A tryptophan on one of the target's helices lies at the centre of this binding site, its indole ring surrounded by nanobody side chains. The target is a helix-turn-helix domain protein from Bythopirellula, possibly one domain of a longer chain. All structures here are models, and every effect on binding is predicted from them rather than measured.

Target sequence: MDIYSEDRITLNQLAKECSRNPSTIWRWHLNGVRGVKLETYVEGGCRFTSRQAHRRFQQRCTDAANGTSPQPKTSIQRERDIQRAEAELAEMGL

Starting nanobody: QVQLVESGGGLVQAGGSLTLSCVASGRTSSIKALGWFRQAPGKEREFVAAIEVSSGVTNYADSVKGRFTISRDDAKNTVYLQMNSLKPEETAVYYCAAFTSTPYGGSYDDDIYWGQGTQVTVSS

Backbone model:
């Protein structure tokens, strides 16, 4: 089932359902977290997401936090991925 | 990196109209979206409206849809909020927000810049 057939909600509705600041949900859409963006779509000039897309976003964020990819990784591979992610964050220089 | 200055707030009668402006300066090329939030006394800051820079796509809180219009002047790095049919419960400090790009997703505060706010008071 594609996102257009899923349970449509606005980013603000998602924020209310998650008890999150709306600015956080907009950040998920625009920039993402650790390379994972909230899936969204445009309809009638407005930005929407879905409850199912939110669940996929949470799954992908959990996988990223654990160093897990769609393919199983060895402990050594996970350590390298963590080091790479830390280096990438350091490069932001903010 | 980005500075935001709001203007256009003030006192208005219920049912009246008001236009807010927000001028962005600094590293404005990094802005992905501009928006308006508001905070009434004793309440949390809430989303009002946003406009995406590249696509022009707009989003509104349900409570303001059909009455408020967000728009942007690309040449002036300015975002506007036209507020019509104002209600007393819309009395709040209105804040401009800029959502900026970051290569790796920084801290929450690094991605979002806020103005100092402009007071809107709607009298009954």
């Amino acid at each position: 089932m594609d996102i257009y057939s899923e349970d449509r909600i606005t980013l603000n509705q998602l924020a209310k359902e998650c008890s999150r600041n709306p600015s956080t949900i907009w950040r998920w859409h625009l920039n993402g977290v650790r390379g994972v963006k909230l899936e969204t779509y445009v309809e009638g000039g407005c930005r929407f997401t879905s409850r199912q897309a939110h669940r996929r976003f949470q799954q992908r964020c959990t996988d990223a936090a654990n160093g897990t990819s769609p393919q199983p990784k060895t402990s050594i591979q996970r350590e390298r991925d963590i080091q790479r992610a830390e280096a990438e964050l350091a490069e932001m220089g903010l | 990196q980005v500075q935001l200055v709001e203007s256009g707030g003030g006192l208005v009668q219920a049912g009246g109209s008001l236009t807010l402006s927000c001028v962005a300066s600094g590293r404005t090329s990094s802005i992905k979206a501009l928006g308006w939030f508001r905070q009434a006394p004793g309440k949390e800051r809430e989303f009002v409206a946003a406009i995406e820079v590249s696509s022009g796509v707009t989003n509104y809180a349900d409570s303001v849809k059909g009455r408020f219009t967000i728009s942007r002047d690309d040449a002036k790095n300015t975002v506007y909020l036209q507020m019509n049919s104002l209600k007393p419960e819309e009395t709040a400090v209105y804040y401009c927000a800029a959502f900026t790009s970051t290569p790796y997703g920084g801290s929450y505060d690094d991605d979002i810049y806020w103005g100092q706010g402009t007071q809107v008071t709607v009298s009954s």

Residues are numbered sequentially along each chain, not by an antibody scheme. The tryptophan is target W26, and binder F47, A50, E52, N59 and F99 pack against it. Nearby, the binder's CDR2 meets target V42 and G45 to R47, while CDR1 and CDR3 reach the helix around target L30 and N31. Each design is compared with the baseline, the best sequence so far, which is initially the starting nanobody.

## Design 1: T58→S and N59→E

With T58→S and N59→E in CDR2, the design ranks lower. In the baseline, binder T58 forms a backbone hydrogen bond with target G45, and N59 packs on target W26 and R47 while hydrogen bonding to the R47 backbone. The pose now shifts: S58 only grazes G45, and E59 keeps W26 but trades R47 for hydrogen bonds to target N12. Loosening this part of CDR2 may be the cost, though neither substitution can be blamed individually.

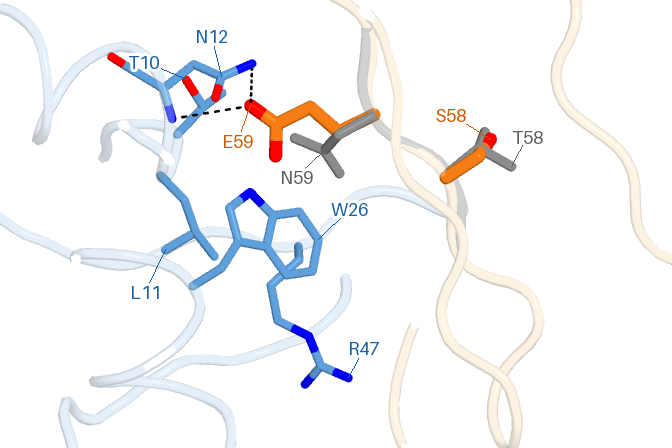
T58→S and N59→E near target N12, W26 and R47, with old side chains in gray, new ones in orange and target residues in blue. These views use one predicted model apiece and draw its polar contacts as dashes; the text follows the consensus of the predictions, so the two can differ.

## Design 2: S55→T and T100→V

Combining S55→T in CDR2 with T100→V in CDR3 leaves the ranking essentially unchanged. Either residue at binder position 55 only brushes target R47. Position 100 bonds to target N31 through its backbone, which valine can do as well as threonine.

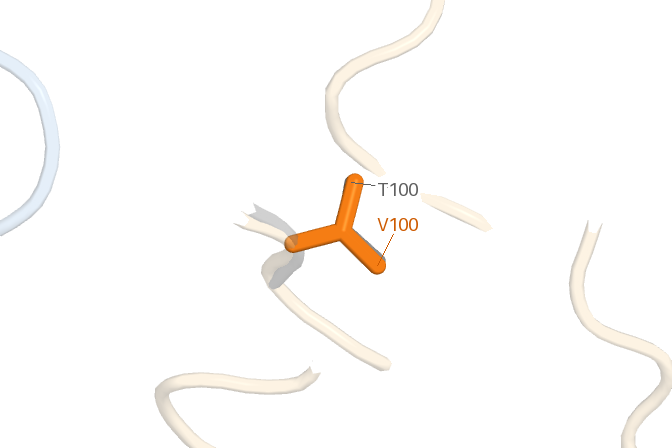
T100→V, with no target residue near enough to be drawn.

## Design 3: N59→L

N59→L is predicted to bind far more weakly. No reliable pose emerges, so new contacts cannot be described. Leucine is close to asparagine in size but lacks its amide, suggesting that the side-chain hydrogen bond to the target R47 backbone matters more than hydrophobic bulk beside target W26.

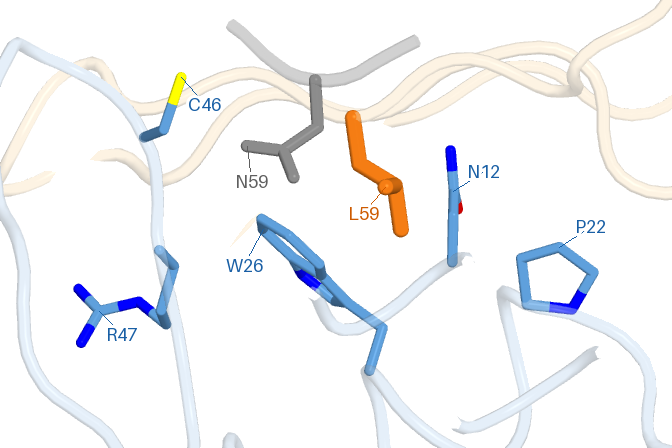
N59→L among target N12, P22, W26, C46 and R47.

## Design 4: T102→S

The CDR3 substitution T102→S ranks about level with the baseline. Binder T102 packs on target N31, whereas serine, one methyl group smaller, holds no persistent contact. That packing appears dispensable.

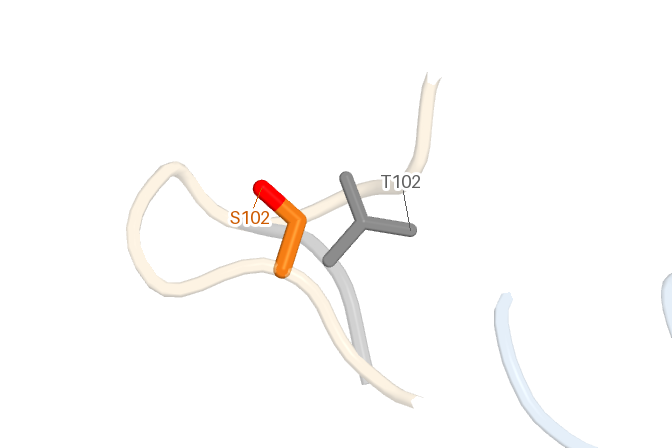
T102→S, shown without target residues because none is close enough.

## Design 5: Y104→W

Y104→W in CDR3 makes no clear difference to predicted binding. The tyrosine skims target R34 and E88, and the larger tryptophan merely skims target R84. Binder T102 gains a hydrogen bond to target N31 and binder Y108 packs on target R27, without evident benefit.

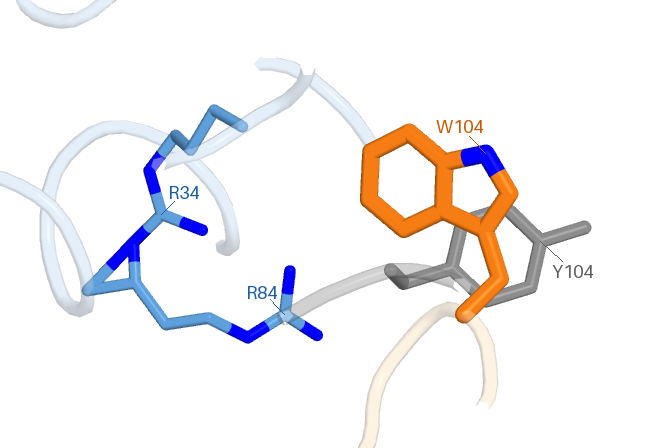
Y104→W with target R34 and R84.

## Design 6: Y104→F

Y104→F also ranks alongside the baseline. Lacking the hydroxyl, the ring makes only glancing contact with target Q77, while binder Y108 gains packing on target R27 and E88. All three aromatic residues stay peripheral at position 104, which may explain why they are interchangeable.

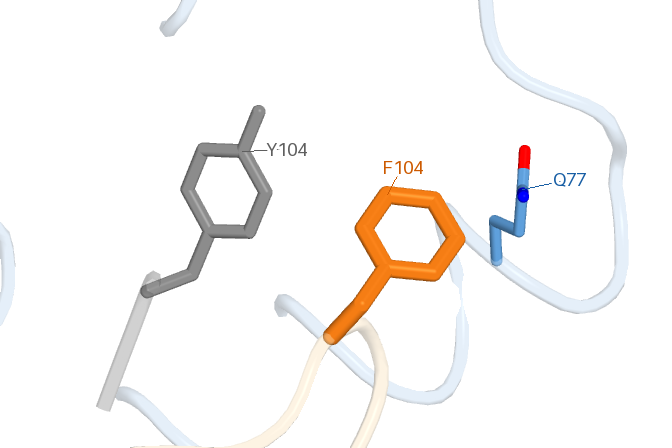
Y104→F beside target Q77.

## Design 7: G105→Y

Predicted binding stays about the same with G105→Y. This CDR3 glycine lightly touches target R27. With tyrosine the pose shifts, but the added ring finds no lasting partner on the target.

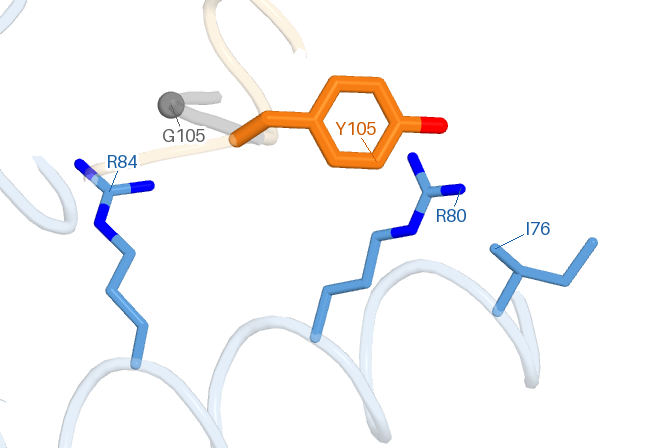
G105→Y with target I76, R80 and R84.

## Design 8: K32→L

In CDR1, K32→L has little effect on the ranking. Binder K32 packs on target L30 and hydrogen bonds to the L30 backbone and to target N31, but it also sits near the positively charged target K37. Leucine keeps only the packing. Relief of charge repulsion may offset the lost hydrogen bonds.

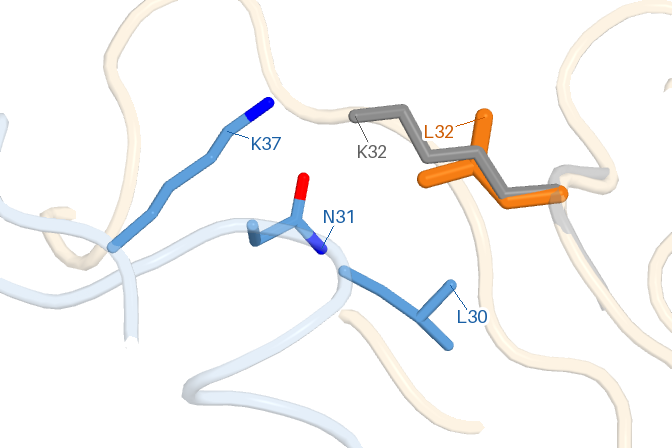
K32→L next to target L30, N31 and K37.

## Design 9: F99→Y

F99→Y ranks lower, and the modelling yields no dependable pose. In the baseline, this CDR3 phenylalanine rests against target S23, W26 and L30. Tyrosine adds only a hydroxyl, so the likely problem is a snug, largely nonpolar site with no room or partner for that group.

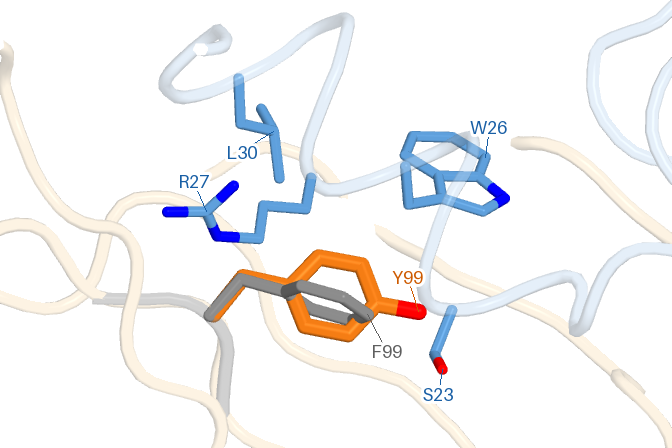
F99→Y overlaid on the baseline pose, with target S23, W26, R27 and L30.

## Design 10: N59→P

The N59→P design is predicted to bind more weakly. Proline still packs on target W26 but offers no hydrogen bond to target R47. As the pose shifts, binder V57 also loses R47, while binder W114 gains packing on target S23. None of the replacements tried at position 59 retains a modelled bond to the R47 backbone, a plausible common reason for their lower ranks.

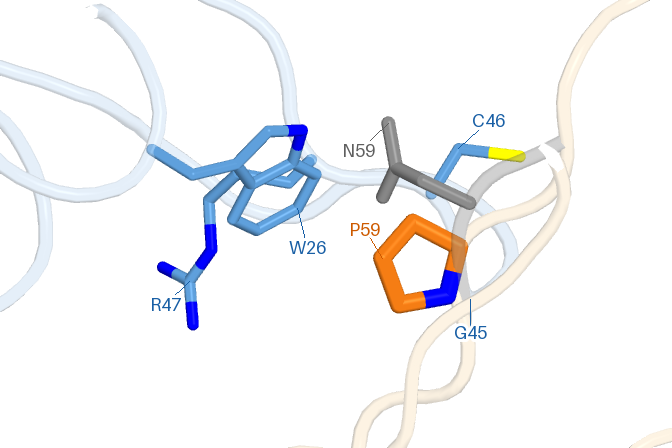
N59→P near target W26, G45, C46 and R47.

## Design 11: S107→Q

S107→Q in CDR3 ranks neither clearly higher nor lower. The serine has no stable target contact, and the longer glutamine just reaches target R34. The pose shifts and binder W114 packs on target S23, with no apparent net gain.

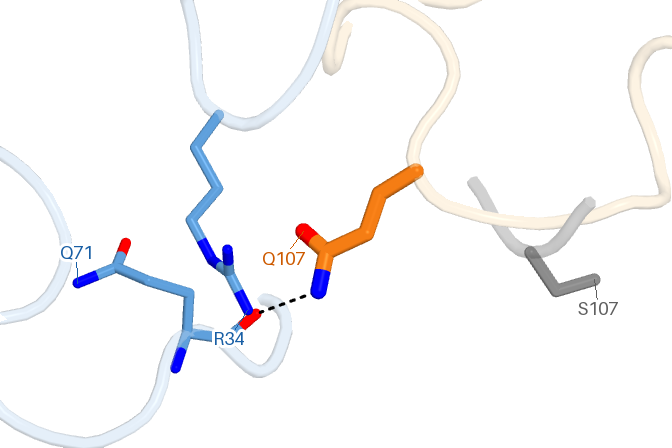
S107→Q with target R34 and Q71.

## Design 12: V57→Y

V57→Y ranks far lower. Binder V57, in CDR2, packs on target V42, C46 and R47, but with tyrosine no trustworthy pose is found. A large ring probably cannot fit where CDR2 lies so close to the target's strands.

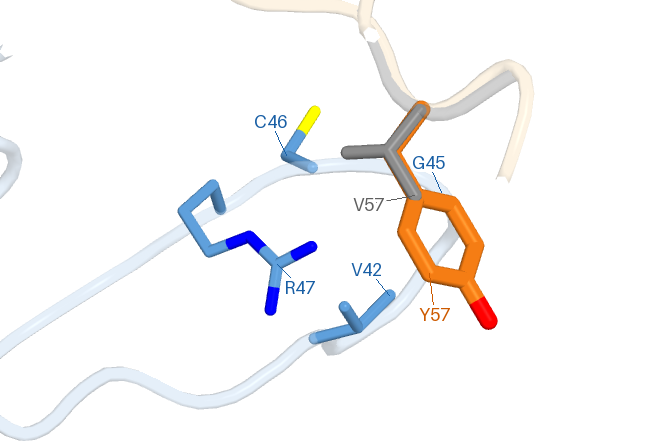
V57→Y overlaid on the baseline pose, with target V42, G45, C46 and R47.

## Design 13: A50→M

A50→M in CDR2 is predicted to bind more tightly. Both residues pack on target W26, but methionine's longer, flexible, nonpolar side chain can plausibly cover more of the indole. Binder W114 also packs on target S23, although that contact has appeared before without any gain. A50→M is carried forward into the baseline.

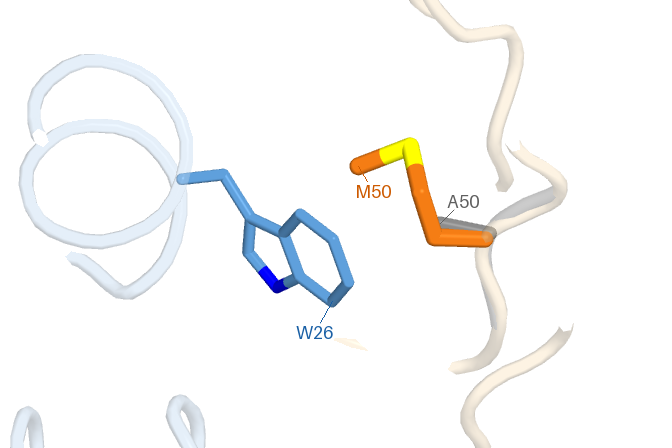
A50→M against target W26.

## Design 14: D109→E

With D109→E in CDR3, the ranking hardly moves from the new baseline. Neither acidic residue holds a consistent target contact here, so the extra methylene has little to act on.

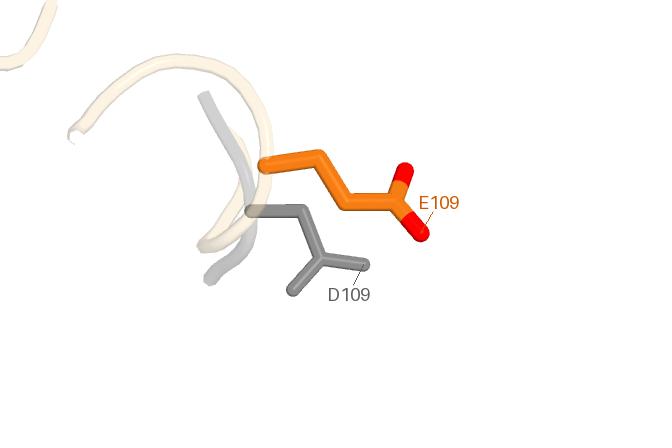
D109→E, with no target residue within drawing range.

## Design 15: V57→A and T102→S

Together, V57→A and T102→S rank higher. Binder A57 keeps the packing on target V42 but gives up target C46 and R47, and S102 replaces packing on target N31 with a backbone hydrogen bond to it. Binder D109 gains a salt bridge to target R27, while binder W114 leaves target S23.

A smaller residue at 57 may let CDR2 settle more easily, consistent with the result for tyrosine. However, V57→A is never tested alone, and T102→S was neutral only in an earlier background, so the credit belongs to the pair. Both join the baseline.

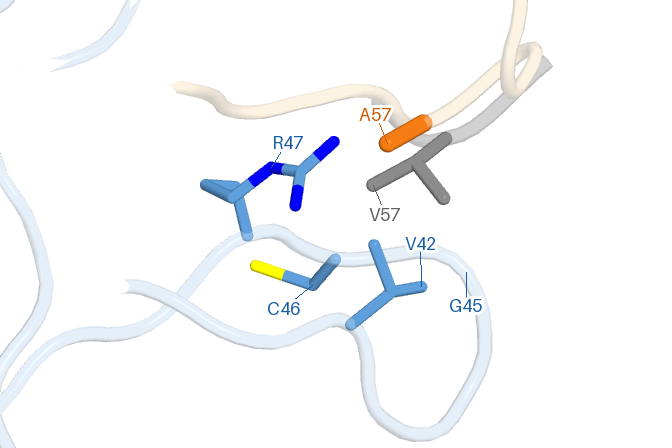
V57→A near target V42, G45, C46 and R47.

## Design 16: I112→L

Tighter binding is predicted for I112→L in CDR3. Isoleucine packs on target R27, whereas leucine only brushes target S23 and R27, and binder S102 loses its backbone bond to target N31. These contacts do not explain the gain. I112→L enters the baseline.

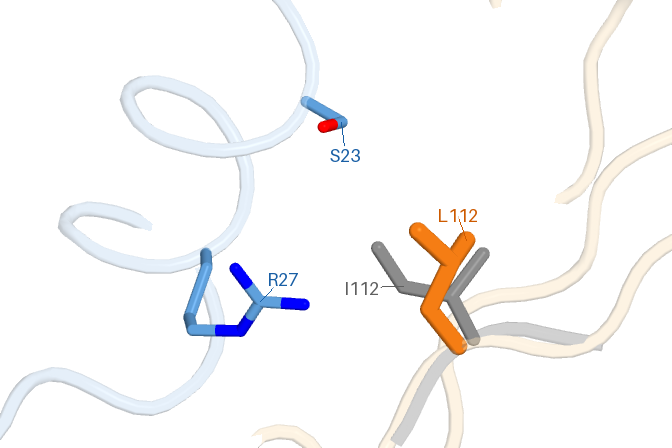
I112→L beside target S23 and R27.

## Design 17: S102→T and L112→I

Restoring two starting residues, S102→T and L112→I, ranks lower. Binder T102 packs on target N31 and bonds to it through the backbone, and I112 again packs on target R27. Added contacts therefore need not improve the prediction. The result agrees with the preceding preference for leucine, though this design does not separate the two substitutions.

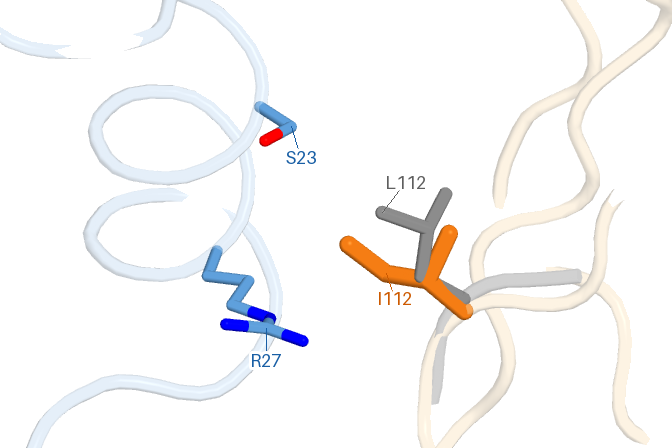
L112→I beside target S23 and R27.

## Design 18: S55→K and T58→R

The CDR2 pair S55→K and T58→R is predicted to bind more weakly. Binder K55 loses the serine's faint contact with target R47, while R58 preserves the backbone bond to target G45. In the shifted pose, binder E52 gains packing on target H29, but binder A57 leaves target V42 and the salt bridge from binder D109 to target R27 breaks. Adding long, positive side chains near target R47 may be unfavorable, but their separate effects are unknown.

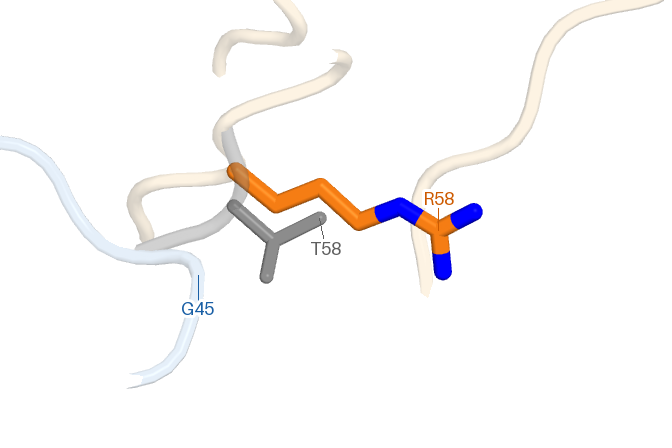
T58→R next to target G45.

## Design 19: K32→L

Made on the current baseline, K32→L again ranks about the same. Leucine packs on target L30, giving up both the lysine's hydrogen bonds and its proximity to the like-charged target K37. Binder E52 gains packing on target H29 and binder S102 a backbone bond to target N31, while binder F37 loses target S23. These changes appear to balance, and K32 stays.

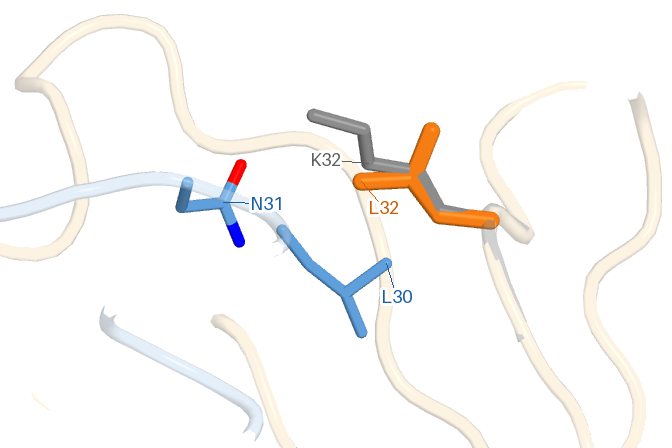
K32→L with target L30 and N31.

## Final design and site preferences

The best sequence is design 16, carrying A50→M, V57→A, T102→S and I112→L. It ranks far higher than the starting nanobody, and its interface is modelled with confidence.

Final nanobody: QVQLVESGGGLVQAGGSLTLSCVASGRTSSIKALGWFRQAPGKEREFVAMIEVSSGATNYADSVKGRFTISRDDAKNTVYLQMNSLKPEETAVYYCAAFTSSPYGGSYDDDLYWGQGTQVTVSS

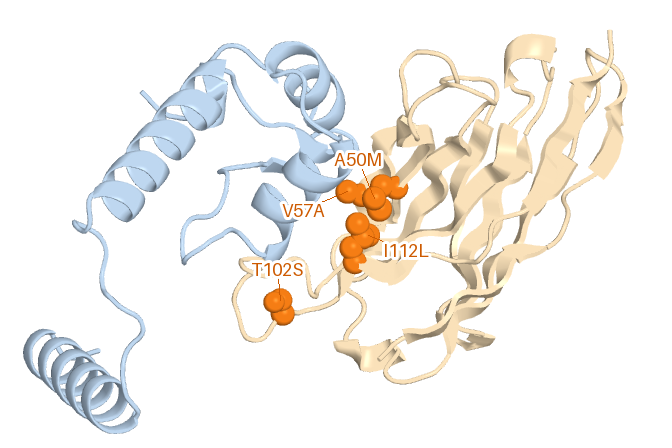
The whole final complex, with the target in pale blue, the binder in pale orange and side chains that differ from the start as orange spheres.

The predictions favor close, largely nonpolar packing around target W26, supplied by binder F47, M50 and F99. Methionine is preferred to alanine at 50, and phenylalanine to tyrosine at 99. In CDR2, they favor asparagine at 59 for its hydrogen bond to the target R47 backbone, alongside a small residue at 57 and the backbone bond from position 58 to target G45.

Acidic binder residues complement the site's arginines in the final model: E52 pairs with target R47, and D109 and D111 with target R27, although none of these salt bridges is tested by removing the charge. Leucine is favored at binder position 112 for reasons the contacts leave unclear, while positions 32, 100, 104, 105 and 107 tolerate the substitutions tried. The predictions argue against a bulky ring at 57, an added hydroxyl at 99, replacing the amide at 59, and placing positive charges at both 55 and 58.